Designing a minibinder for an Arthrobacter DM13 domain

The chemical problem at this site is a mixed surface. Strands and loops place aromatic and aliphatic side chains beside charged groups and exposed backbone, so a binder has to cover greasy patches without stranding polar atoms away from water. The target is a DM13 domain-containing protein from Arthrobacter, and the sequence may represent just one domain of it.

Target sequence: MSLLLVAGALSACTPAGAPEGQGGAAATSSPAASASATGHWTEVFEGEFVSQAVTTRGRAVLTVTPGRVELKLANFSTGAGGNLHVHLNPGKLRPKAGEMGLSSSNTFVVAPLKARRGAQSYDLTAMWKELPEVQSVTIYQYSARARRAYGTANLVRRY

The starting binder, 92 residues long: GYNYKVSEKKLQKFKKKYPKLFNEIMRLLDASDSPEDVIERFDQLRDERMRKKAAGDDDDDEIVKLSDAERFFVYNYIFQYVDERRRRRRRQ

The predicted pose of the binder on its target:
């Protein structure tokens, strides 16, 4: 009897509200200086989804602590279509030949997307040491011969 | 440094722990040149076996025993394998 964890059902003081209002670079100018001398300090990387093939909205938030690494999708929505997967990329989405493209074609599969809409999370703790540098998150639709990017969020250090 | 490649040590551990499943994954890879297609077929196989286990079928299938980390390994091994196979074919 495993109930869905509904992050959106949490109180108004949940991270989904506060991080969006503090998405400005000024909030990440000093990484946890007050807590940096202890083993409980946290690194946060985040970015908004940029729509690619399908309207994709929301924010990706990667939280790295000594004992846990978690990817959250907050206020997330994407379009119709099955066979959606979450990928992590060492490249960033940037302008390329008049459109948007990743700076590197290398990519890593995390899991099937849990839901097309709403807050969701992915525990990366067990795999984190094996991942190279992570610069972005992409939602891909798989087809028989290719994958199609719905949207990408570049991960920028907030804190 | 950035290129993820599955550890040879982890690959040998996986083969020893899940020999029947490894052979099944290789059959899926032989049947398709698309890592996306192979992953979809792998996920379908796992879903089917999970349903059989839930229905009381006492089948000791290795695929239902995979941890999240082991599924992560499988997905990325599939990508690596297809990429390497494509590179070999281009060189020929």
């Amino acid at each position: 009897m495993s109930l869905l964890l509904v992050a959106g059902a949490l109180s108004a003081c949940t991270p989904a509200g506060a991080p969006e209002g503090q998405g400005g670079a000024a909030a990440t100018s000093s990484p946890a200086a007050s807590a940096s001398a202890t083993g409980h300090w946290t690194e946060v990387f985040e970015g908004e989804f940029v729509s690619q093939a399908v309207t994709t909205r929301g924010r990706a938030v990667l939280t790295v602590t000594p004992g846990r690494v978690e990817l959250k999708l907050a206020n997330f929505s994407t379009g119709a279509g099955g066979n959606l997967h979450v990928h992590l990329n060492p490249g960033k989405l940037r302008p390329k030949a008049g459109e948007m493209g990743l700076s590197s074609s290398n990519t890593f599969v995390v899991a099937p997307l849990k839901a097309r809409r709403g807050a969701q999370s992915y525990d990366l703790t067990a795999m984190w040491k094996e991942l190279p540098e992570v610069q972005s998150v992409t939602i891909y639709q798989y087809s028989a011969r290719a994958r199609r990017a719905y949207g990408t969020a570049n991960l920028v250090r907030r804190y | 440094g950035y290129n993820y490649k599955v550890s040879e040590k982890k690959l040998q551990k996986f083969k020893k722990k899940y020999p029947k499943l490894f052979n099944e994954i290789m059959r899926l890879l032989d049947a398709s040149d698309s890592p996306e297609d192979v992953i979809e077929r792998f996920d379908q196989l796992r879903d089917e076996r999970m349903r059989k286990k839930a229905a009381g079928d006492d089948d000791d299938d290795e695929i239902v025993k995979l941890s999240d980390a082991e599924r992560f390994f499988v997905y990325n091994y599939i990508f690596q394998y297809v990429d390497e196979r494509r590179r070999r074919r281009r060189r020929q």

All structures and binding effects described here come from computation, not measurement. At the outset, the binder's helix 3 lies against the target around Y142 and R147, helix 4 covers target V109, and the N-terminal region reaches target F108 and E130. Each design mutates the running best, initially this starting binder.

I39L is expected to leave the complex with the target about as strong as before. In helix 3, isoleucine rests on target Y142. Leucine keeps that contact and adds target V109, while binder F72 loses touch with target L131. The gain and loss may cancel, and the running best stands.

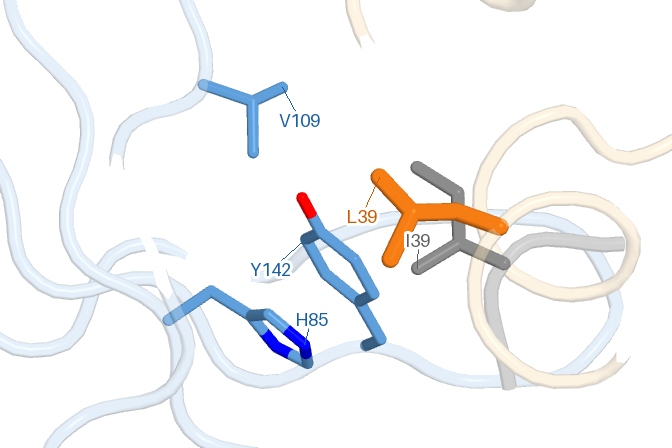
I39L beside target H85, V109 and Y142, with the old side chain gray, the new one orange and target residues blue. These views use one predicted model apiece and draw its polar contacts as dashes; some don't hold up in repeat predictions, and the text doesn't count them.

If N3L+S34V is introduced, binding is predicted to weaken. Both are polar loop residues of the binder: N3 hydrogen-bonds to target N106, and S34 to the backbone of target A144. Neither replacement side chain can make such a bond, a plausible cost, but the variant has no reliable placement and the two effects cannot be separated.

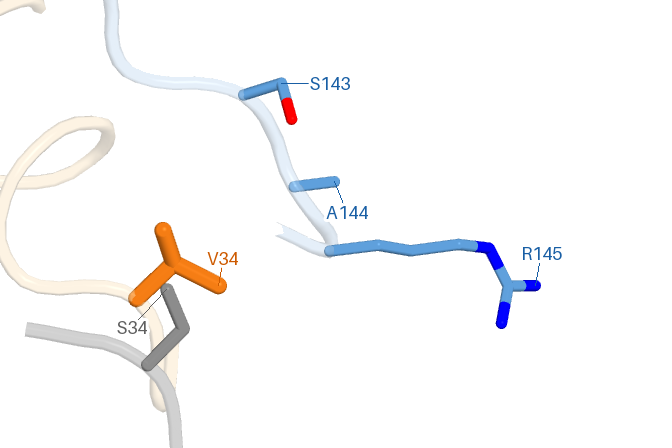
S34V near target S143, A144 and R145.

The computed ranking puts E36P+I39L far below the running best. E36, in helix 3, lies against target Y142, A146 and R147 and forms a salt bridge with the arginine. The variant's pose is uncertain, but since I39L alone is neutral, suspicion falls on proline, which removes the charge and can disturb a helix.

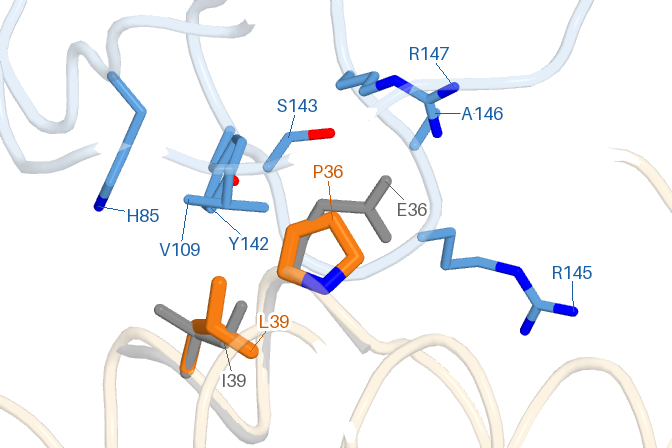
E36P+I39L overlaid on the earlier design's pose, near target V109, Y142 and R147.

Under D43L, modelled affinity moves downward. This helix 3 aspartate only grazes target H85 and P112, so its contacts hardly explain the loss, and the leucine variant gives no trustworthy pose. The position may prefer a polar group.

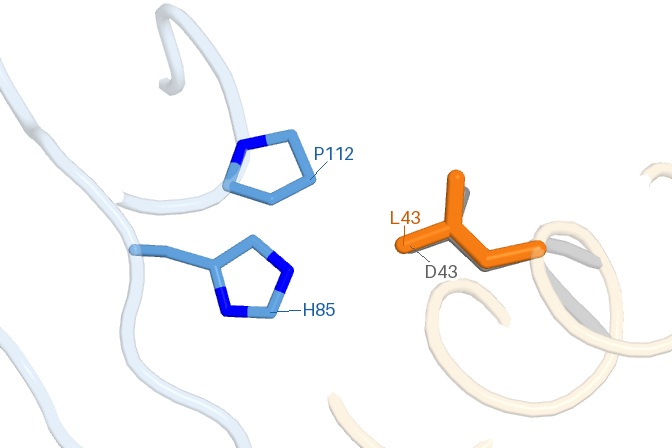
D43L overlaid on the earlier design's pose, beside target H85 and P112.

Y4F+F79M on the target is a predicted improvement, and becomes the running best. In the binder's N-terminal loop, F4 keeps the tyrosine's contacts with target F108 and E130 but drops P132. In helix 4, M79 stays on target V109 and gives up H87. Shedding a hydroxyl or exchanging a rigid ring for a flexible chain might ease the fit, but the lost contacts do not explain the gain, and neither mutation can be credited alone.

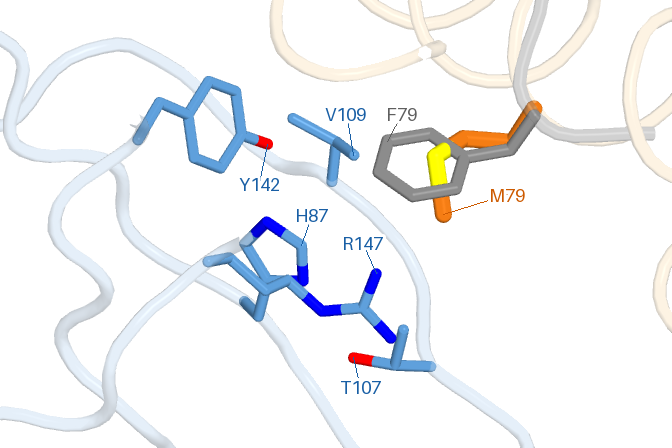
F79M among target H87, T107, V109, Y142 and R147.

Predicted affinity for the D37E variant goes down sharply. Both acids touch target A144 from helix 3, so the contacts offer no explanation. With the charge unchanged, the extra methylene may simply be hard to accommodate against this target loop.

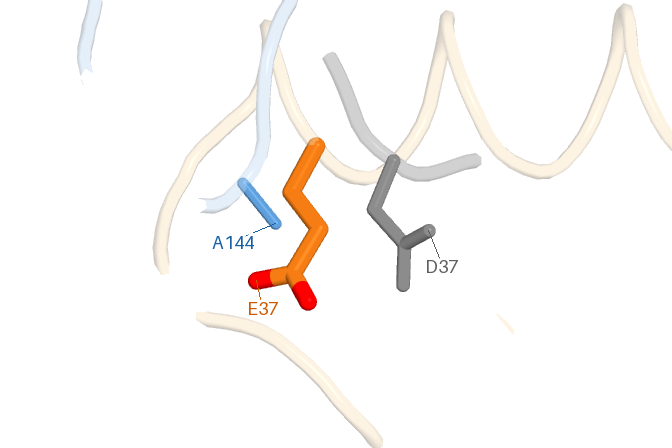
D37E next to target A144.

F72Y is expected to weaken the complex greatly. From helix 4, phenylalanine sits against the hydrophobic target residues M127 and L131. Tyrosine keeps M127, loses L131 and meets V110 and A111 instead. The likely difficulty is the hydroxyl, which is costly to bury without a partner and may push the ring off its seat.

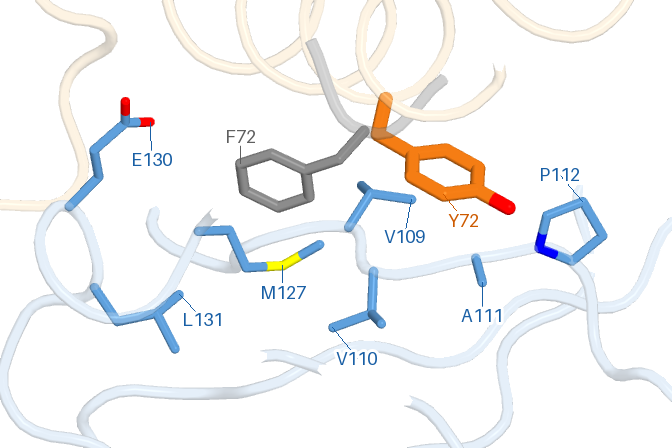
F72Y among target V110, A111, M127 and L131.

If E40I is introduced, binding is predicted to improve greatly, and this design becomes the running best. The helix 3 glutamate touches and hydrogen-bonds to target N83. Isoleucine gives up the bond but stays against N83 and adds target Y142 and S143. Covering the aromatic ring with a nonpolar side chain, with no charge to pull out of water, appears to be worth more than the hydrogen bond.

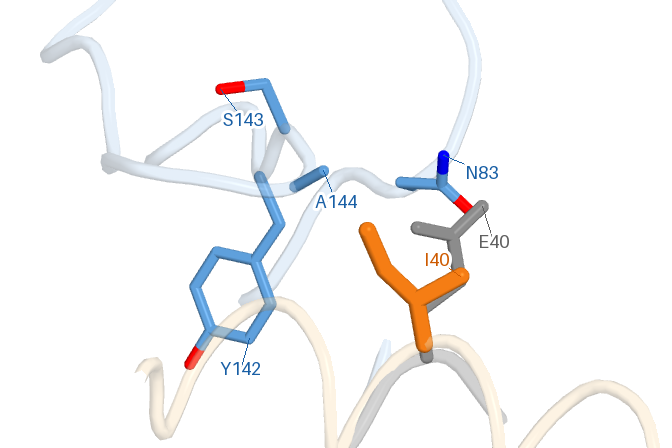
E40I against target N83, Y142, S143 and A144.

E36N ranks far below the running best in the calculation. Asparagine still touches target Y142 and R147, and it hydrogen-bonds to R147 and the backbone of A146. The salt bridge is gone, however, along with the packing against A146. Hydrogen bonds from a shorter, neutral side chain seem a poor substitute for glutamate's charge and reach.

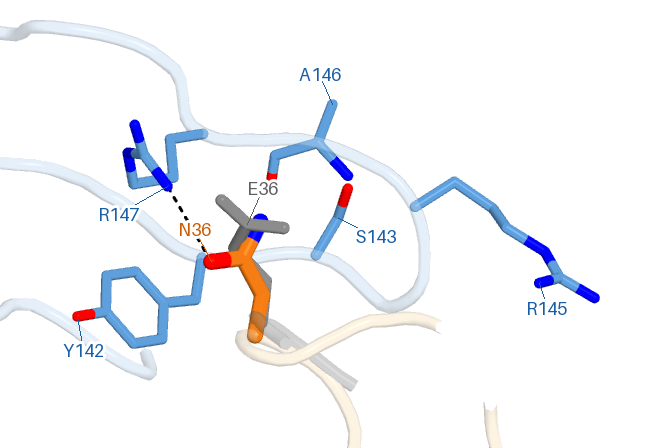
E36N beside target Y142, A146 and R147.

Under E36D+D43P, computed affinity falls steeply. One mutation shortens the acid that pairs with target R147. The other puts proline into helix 3 and removes a hydrogen bond that D43 makes to target H85 in the running best. Either could be responsible, and no dependable pose emerges to distinguish them.

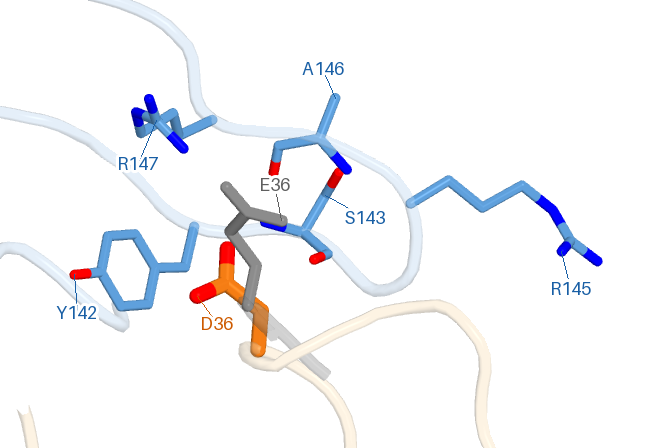
E36D overlaid on the earlier design's pose, near target Y142, A146 and R147.

For N3L+D43S, the prediction is a large impairment. Binder N3 now rests against target N106, and serine at 43 may be too short to reach target H85. The variant cannot be placed with confidence. Both designs containing N3L lose ground, but each carries a second mutation, so the leucine's own effect is unknown.

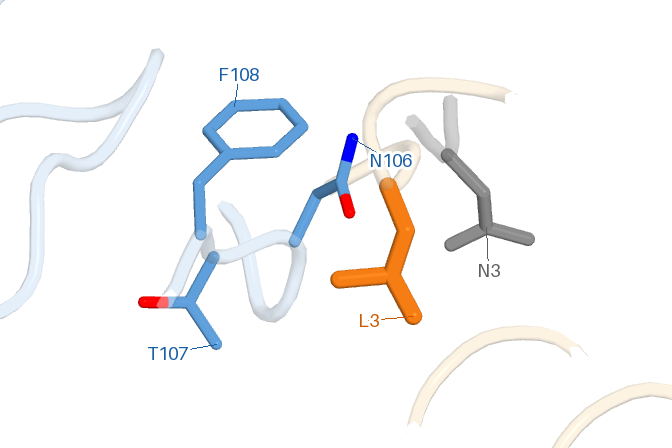
N3L overlaid on the earlier design's pose, beside target N106, T107 and F108.

Predicted affinity for the E36L variant goes down. Leucine preserves the packing against target Y142, A146 and R147 but cannot form the salt bridge, which suggests that the charge matters. The loss is smaller than with asparagine, so the nonpolar stretch of glutamate probably contributes too.

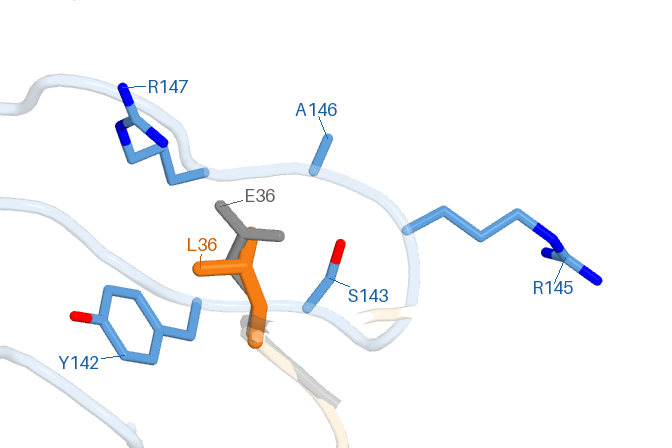
E36L against target Y142, A146 and R147.

D43E is expected to leave binding essentially unchanged, and is not carried forward. Glutamate keeps the hydrogen bond to target H85 and also lies against that ring, while binder I39 loses its contact with the same histidine. There seems to be room here for either acid.

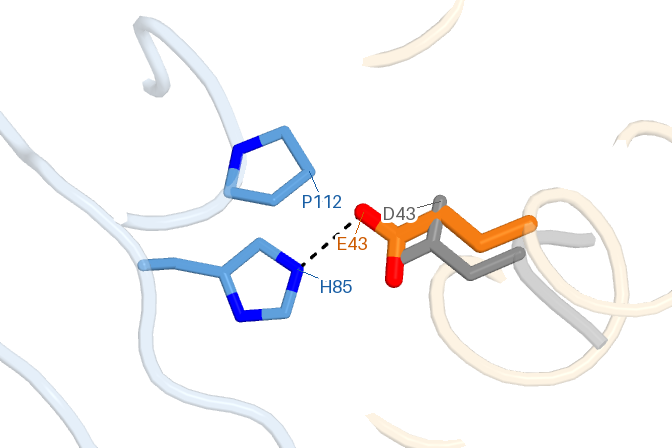
D43E beside target H85 and P112.

If E36D+I39V is introduced, modelled binding weakens greatly. Aspartate retains the salt bridge to target R147 and the contact with Y142, but no longer packs against A146. Valine touches target H85 and Y142 just as isoleucine does, and binder F72 and N76 gain contact with target F108. Shortening both side chains may loosen the fit of helix 3. Neither mutation is isolated, but keeping the salt bridge does not protect this design.

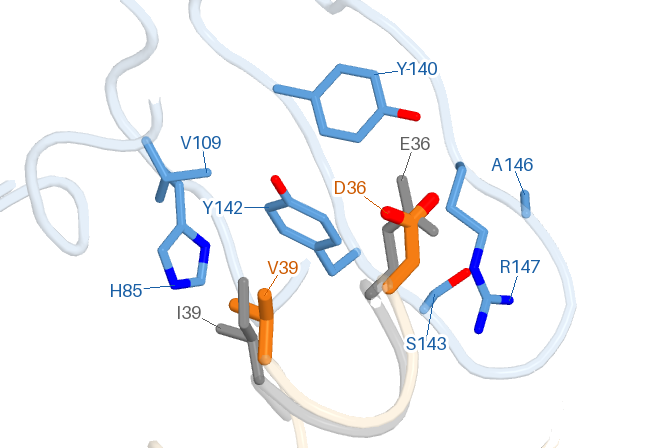
E36D+I39V near target H85, Y142, A146 and R147.

The computed ranking places Y2H+Y75M below the running best. At binder loop position 2, either residue merely brushes target N106. In helix 4, Y75 spans target V109 and P112, whereas methionine reaches only V109. Aromatic rings pack well against proline, so that lost contact is the likelier cause, though the pair leaves it unproven.

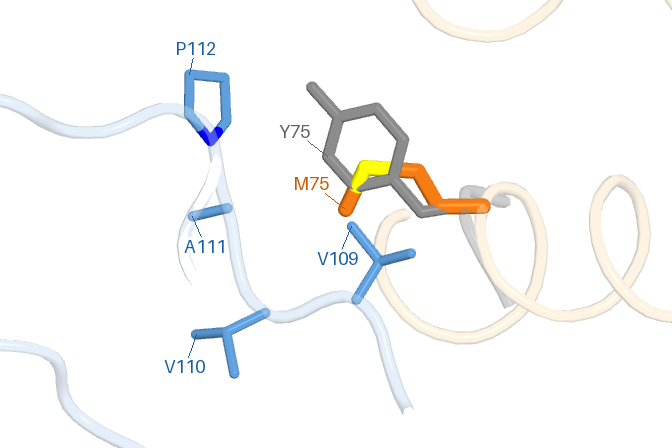
Y75M near target V109, V110, A111 and P112.

Under D57E, predicted affinity scarcely moves, and the running best stands. Neither acid makes lasting contact with the target from this binder loop, which fits the neutral outcome. Binder F4 loses its contact with target E130, at no apparent cost.

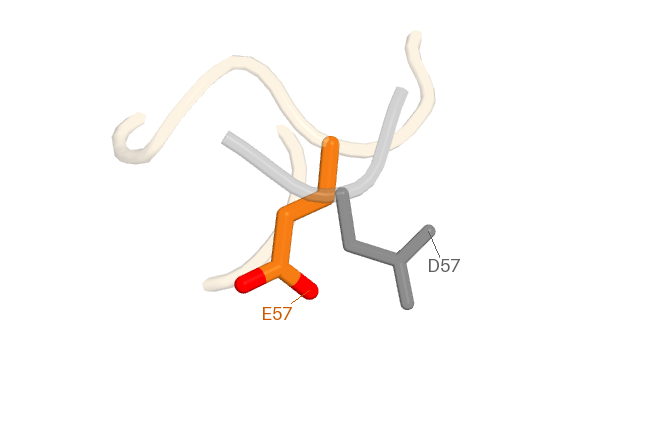
D57E, with no target residue close enough to be drawn.

The best design overall carries Y4F+E40I+F79M. It is predicted to bind far better than the starting binder, and its interface is modelled with confidence.

Final sequence: GYNFKVSEKKLQKFKKKYPKLFNEIMRLLDASDSPEDVIIRFDQLRDERMRKKAAGDDDDDEIVKLSDAERFFVYNYIMQYVDERRRRRRRQ

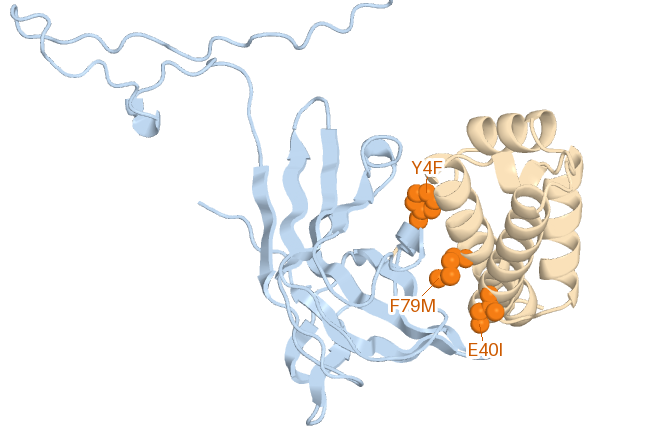
The whole final complex, with the target pale blue, the binder pale orange and the side chains that differ from the start as orange spheres.

The predictions favor a helix 3 that combines nonpolar cover for target Y142 with a well-placed charge beside target R147. On the binder, that means isoleucine at 40, isoleucine or leucine at 39, and glutamate at 36, which supplies both packing and a salt bridge. They favor the short aspartate at 37, against target A144, and accept either acid at 43, facing target H85.

In helix 4, they favor phenylalanine at 72 on the hydrophobic patch of target V109, M127 and L131 and, less certainly, tyrosine at 75 over target P112. Binder F4 and M79 are supported as a pair. The binder's N3 and S34 are worth keeping on the evidence of combined mutations, while the K10 salt bridge to target E130 and the N76 hydrogen bond to the target V109 backbone persist but are untested.

The predictions argue against a hydroxyl at binder position 72, a longer acid at 37, a neutral residue at 36 and leucine at 43. Designs that shorten the acid at 36 or put proline into helix 3 also fare poorly, though always alongside a second mutation.